Substitutions in a minibinder against QueH

The target is QueH, a bacterial epoxyqueuosine reductase that completes synthesis of the tRNA nucleoside queuosine.

Target sequence: MKKKFQLEVPGGATRVLLHTCCAPCSSAIIECLMQNGITPVIFYFNPNIYPEEEYIIRKEECSRYARSLGLEIVDGDYDHEEWRCRMKGMEQEPERGGRCLRCFKMRLLETARYAHEHGFGVIATTLASSRWKSLEQIEEAGRYACEKYPDVTYWKQNWRKGGLSERRISIIKEYQFYNQQYCGCEFSMRKEE

The 63-residue minibinder starts as: GPEDDDYDDEEDEYRDRIYKILLRIYYALRRELAKNGGKDPVLKYRLRIVQRIMDRLYRQARQ

All structures and binding outcomes here are computational estimates; none has been measured.

The site centres on the target's Q92–G97 loop and a neighbouring patch around R131 and W132. The binder's first helix meets the loop through D16, Y19, L23, Y26, Y27 and R30, while its second helix and tail reach target W132. Each step modifies the reference, meaning the best design so far, and its substitutions are kept only if the variant scores above it.

1. Y26W + Y58H scores above the starting design and becomes the reference. In the first helix, Y26 touches only target P94, whereas the larger tryptophan covers Q92, E93 and P94. In the second helix, histidine keeps tyrosine's packing against target E95 and W132 and adds a hydrogen bond to W132. Either could help, but they arrive together and the binder also shifts position.

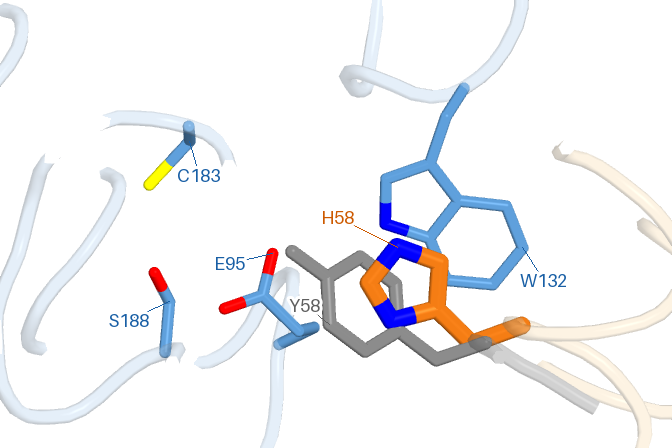
Y58H beside target E95, W132, C183 and S188, with the old side chain gray, the new one orange and target residues blue. In every panel, a dashed line is a polar contact in that particular model; the text goes by what most predictions agree on, which may be fewer bonds.

2. D5E + D6Y + D16H + H58M comes out behind in the prediction. Binder position 16 trades its salt bridge with target R96 for packing on W132, and M58 keeps its packing but lacks histidine's hydrogen bond. In the binder's N-terminal loop, E5 grazes target I169, and Y6 removes a negative charge near target E166. The lost polar contacts may be the cost, though the pose moves too.

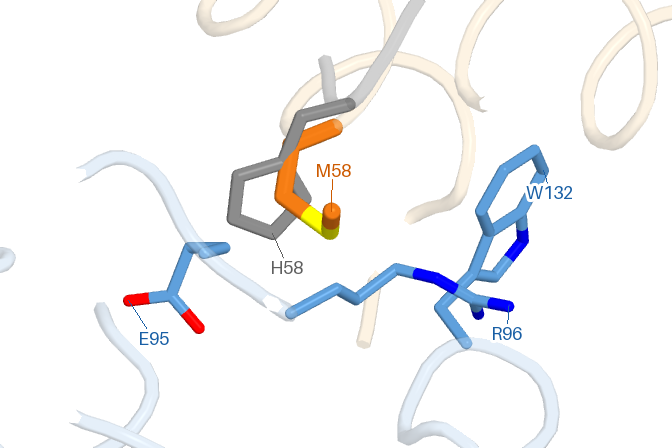
H58M with target E95, R96 and W132.

3. L23G + R59N brings a large predicted loss, and the binder can no longer be placed reliably. L23 normally rests against target P94 and R96, while binder R59 only brushes target E192. Glycine removes a hydrophobic side chain and tends to destabilize helices, making L23G the likelier cause.

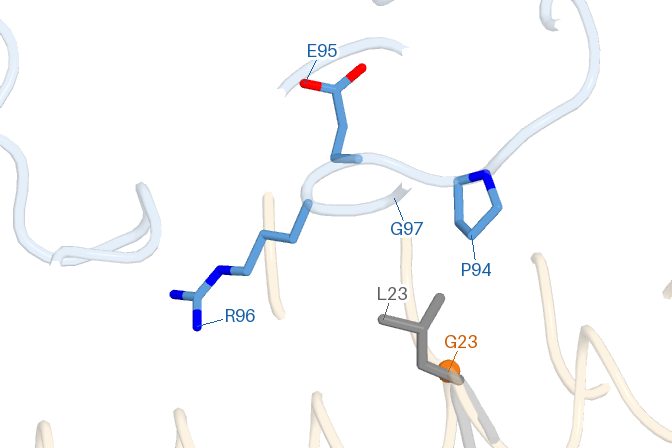
L23G next to target P94, E95, R96 and G97.

4. D6S scores about level with the reference and is not kept. The aspartate in the binder's N-terminal loop lies near the similarly charged target E166, and serine finds no lasting partner. Any repulsion relieved here seems to matter little.

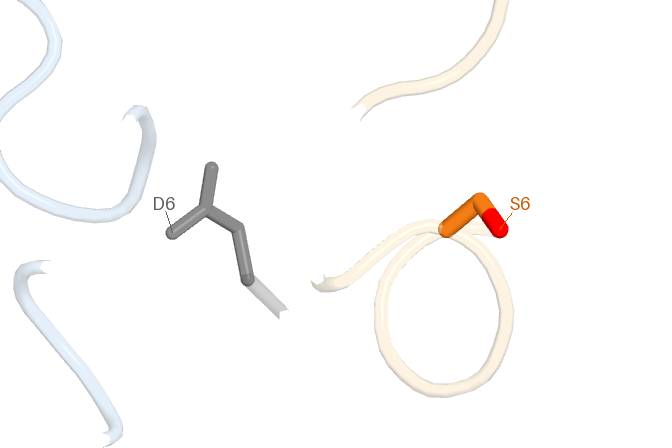
D6S, with the old binder overlaid on the new pose and no target residue close enough to draw.

5. L57V + Q63W leaves the prediction essentially unchanged, so neither is retained. Either side chain at binder position 57 only skims target W132. At the binder's C-terminus, tryptophan replaces a faint contact with target R131 by packing on W132, Y182 and C183. The pose shifts, bringing binder H58 against target R190 and binder R59 against R190 and E193, yet the extra contacts give no net benefit.

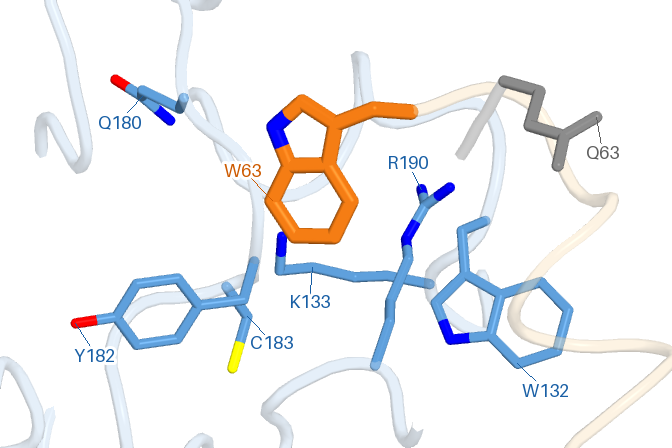
Q63W near target W132, Y182 and C183, with the old binder overlaid on the new pose.

6. With R62P, the modelled interaction gets stronger, and this variant becomes the reference. Arginine in the binder's tail hardly reaches target Y182, whereas proline sits against target R131. Proline's ring restricts the backbone and may hold the tail in a useful shape. Removing a positive charge near R131 could also help.

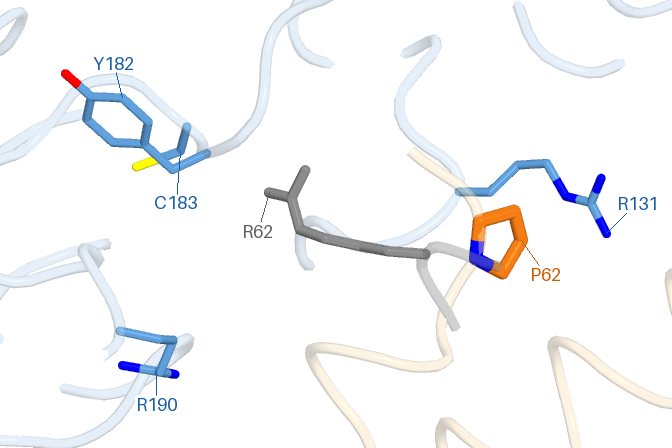
R62P with target R131, Y182, C183 and R190.

7. D6E + D16Y is expected to be a weaker binder. Binder position 6 has no stable contact before or after. Y16 packs against target R96 and hydrogen-bonds to it, but the aspartate's salt bridge is gone, as is the one between binder K20 and target E136. Together with step 2, this suggests that R96 is better served by a negative charge than by a ring.

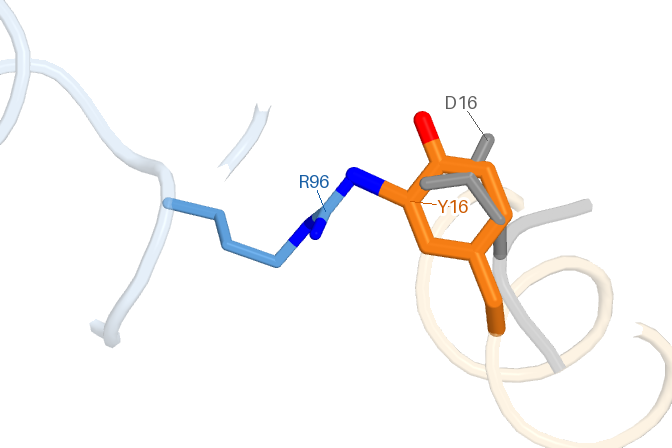
D16Y beside target R96.

8. D5S + D6N + D12E + L23F scores far below the reference. Binder positions 5 and 6 stay peripheral, and E12 keeps the salt bridge to target R131 while adding one to R160. F23 packs on target P94 and G97 instead of P94 and R96, and binder Y27 loses its contacts with target G97 and G98. The bulky phenyl ring may crowd out Y27, a helical turn away. A new salt bridge from binder R56 to target E193 does not rescue the combination.

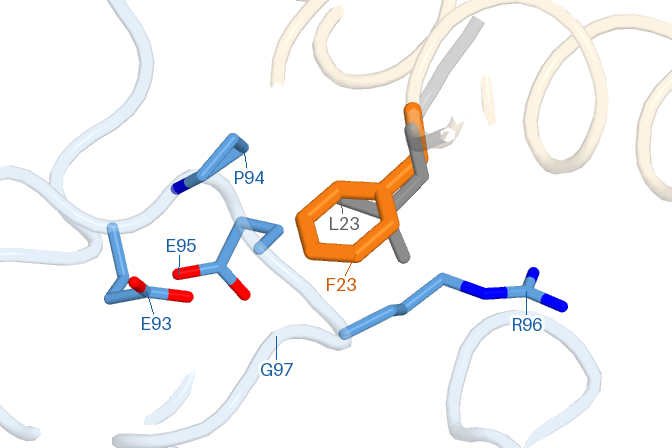
L23F along the target loop from E93 to G97.

9. P62W + Q63E gives a predicted loss. The binder repositions, with W62 lying against target Q181, Y182 and C183 in place of proline's contact with R131. E63 loses glutamine's light touch on target R131 and R168. Giving up the proline that helped in step 6 is a plausible cause, although the glutamate may contribute.

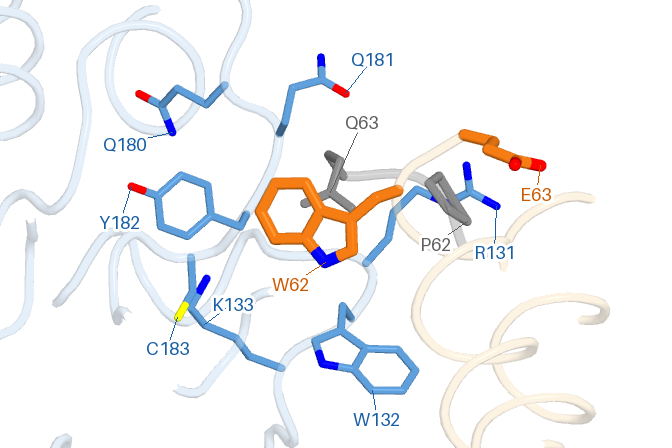
P62W + Q63E with target R131, W132, Q181, Y182 and C183.

10. The modelled interaction gets weaker with D6E + R15G + L23S + D55K. Small, polar S23 scarcely reaches target P94, where leucine packed on both P94 and R96. G15 drops marginal contacts with target R131 and W132 and may loosen the first helix, while E6 puts negative charge near target E166. These likely costs appear to outweigh K55's salt bridge to target E193 and new contacts from binder Y27 and Q51 to the target loop.

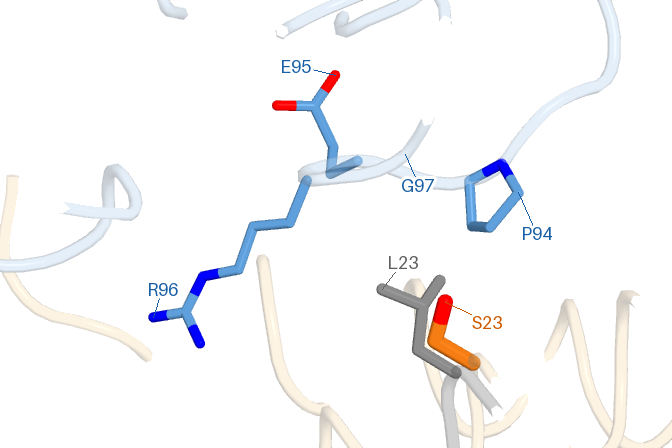
L23S beside target P94, E95, R96 and G97.

11. D12Q + D55R + H58L + A61M comes out ahead in the prediction, and all four are carried forward. Q12 still packs on target R131 but loses the salt bridge, and position 55 remains without a steady partner. L58 keeps target E95 and W132 while letting go of R190. M61 replaces alanine's packing on W132 with a hydrogen bond from its own backbone. Elsewhere, binder Q63 settles against target C25 and W132, binder Q51 bonds to the backbone of target Q92, and binder Y19 leaves W132. A better-seated tail may explain the gain, but no single substitution can be credited.

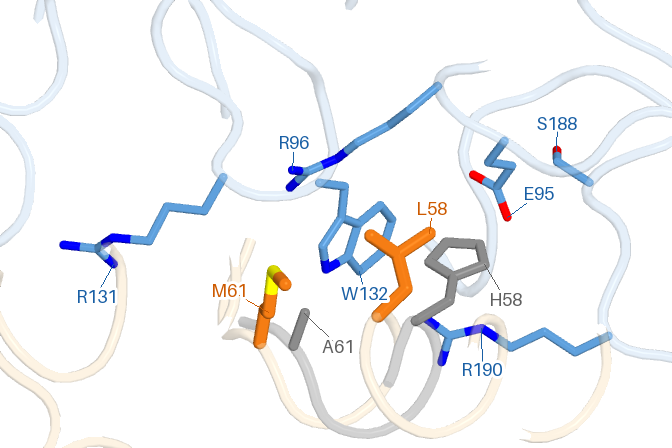
H58L + A61M among target E95, R131, W132 and R190.

12. W26F scores below the new reference. Phenylalanine reaches only target P94, giving up tryptophan's coverage of Q92 and E93. Binder Q51 and Q63 also lose their hydrogen bonds to the backbones of target Q92 and R131, respectively. Since the original tyrosine also reached only P94, the broad indole ring seems to suit this loop best.

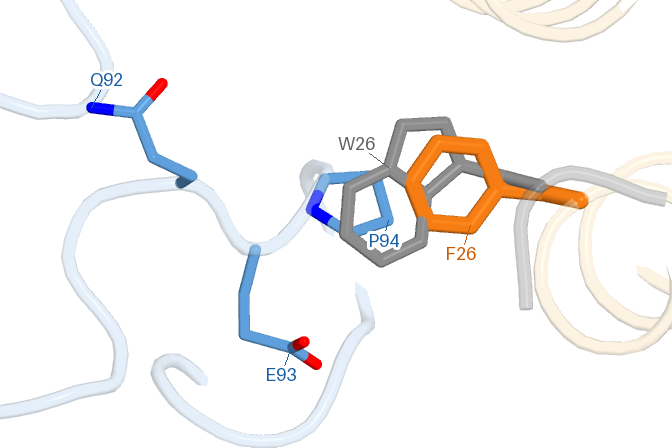
W26F with target Q92, E93 and P94.

13. R55Q makes no appreciable difference to the prediction, so arginine stays. Neither side chain holds a contact with the target from this second-helix position, which suggests that the positive charge is dispensable.

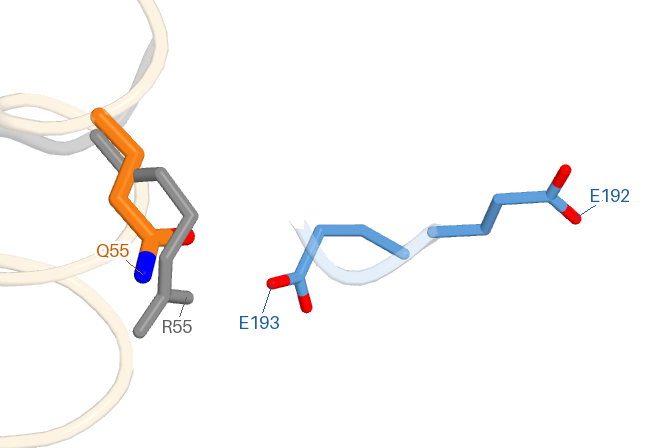
R55Q with target E192 and E193.

14. R55K scores on a par with the reference and is not adopted. Lysine preserves the charge but, like arginine, has no consistent partner. Its salt bridge to target E193 from step 10 does not recur in this background.

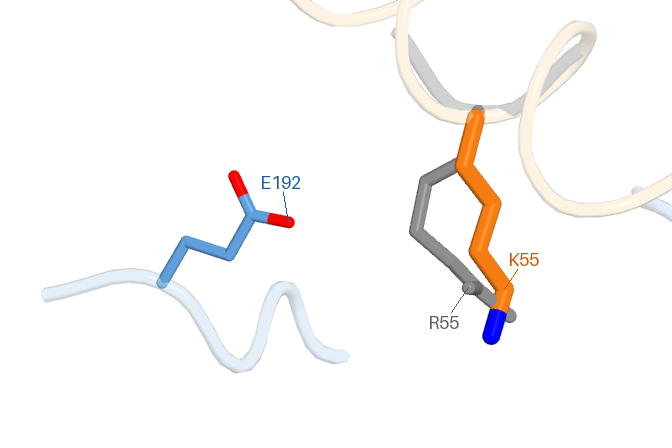
R55K with target E192.

15. Y19R is expected to be a far weaker binder, with no dependable bound arrangement. In the first helix, Y19 lies against target E95 and R96 and hydrogen-bonds to the E95 backbone. Arginine removes the aromatic ring and would put a positive charge next to R96, and either change could disrupt this central contact.

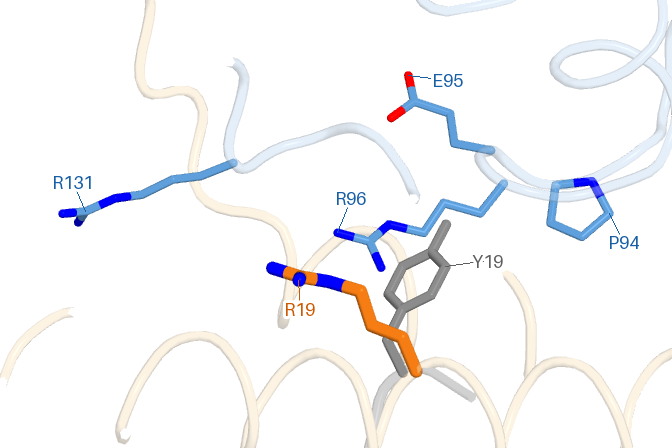
Y19R near target P94, E95, R96 and R131.

16. Y19K produces a large predicted loss, again leaving the binder's placement uncertain. A flexible lysine probably cannot reproduce tyrosine's flat packing and hydrogen bond at target E95 and R96. Both replacements tried here are positive, so charge repulsion cannot be separated from loss of the ring.

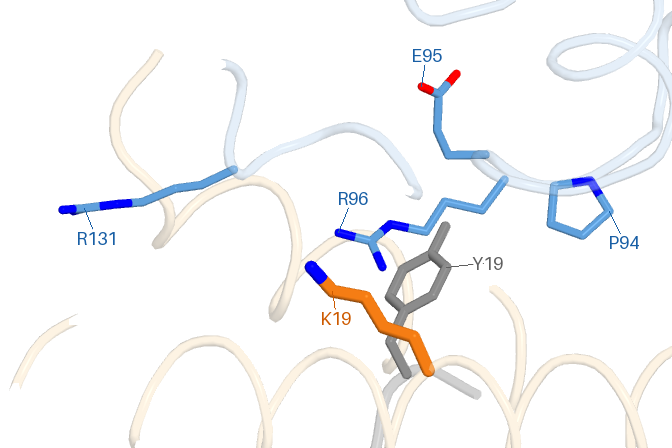
Y19K near target P94, E95, R96 and R131.

17. L58Y + Q63L comes out behind in the prediction. Y58 keeps target E95 and W132, adds packing on S188 and R190, and forms hydrogen bonds with C183, S188 and R190. L63 retains the backbone bond to target R131 but exchanges C25, W132 and R168 for S130, Q181, Y182 and R190. Binder M61 swaps its hydrogen bond to W132 for packing, and binder Y19 and R59 gain contacts. With so much added, the contacts do not readily explain the loss, though the earlier tail arrangement may matter.

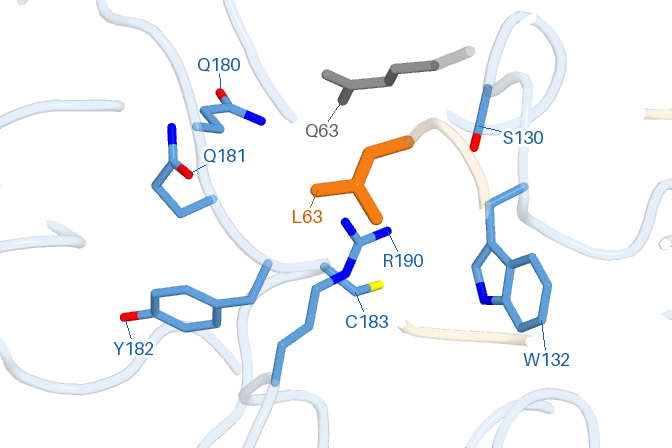
Q63L among target S130, W132, Q181, Y182 and R190.

The best design is the one from step 11, which scores far above the start and differs from it by D12Q + Y26W + D55R + Y58L + A61M + R62P.

Final sequence: GPEDDDYDDEEQEYRDRIYKILLRIWYALRRELAKNGGKDPVLKYRLRIVQRIMRRLLRQMPQ

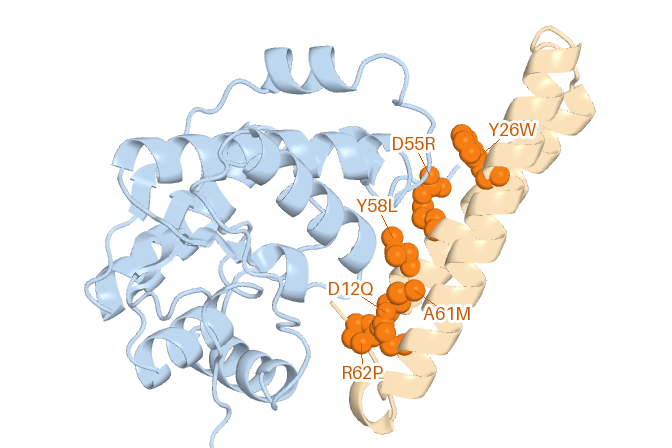
The final complex, with the target pale blue, the binder pale orange and side chains that differ from the start as orange spheres.

The predictions favor a binder that covers the target's Q92–G97 loop with well-fitted aromatic and hydrophobic side chains: tyrosine at 19 against E95 and R96, leucine at 23 against P94, and tryptophan at 26 across Q92 to P94. Around this core, the best design keeps salt bridges from binder D16, K20 and R30 to target R96, E136 and E93, respectively. Binder Y27, Q51 and M54 also hold the loop, though they, like K20 and R30, are never varied. At target R131 and W132, the predictions favor proline at binder position 62, with L58, M61 and Q63 supported only in combination.

They argue against a positive residue at binder position 19 or a smaller ring at 26. Less directly, they disfavor glycine, serine or phenylalanine at 23 and loss of the acid at 16. Binder positions 6 and 55 tolerate the single substitutions tried, and extra tail contacts around target Y182 bring no predicted gain in the variants that make them.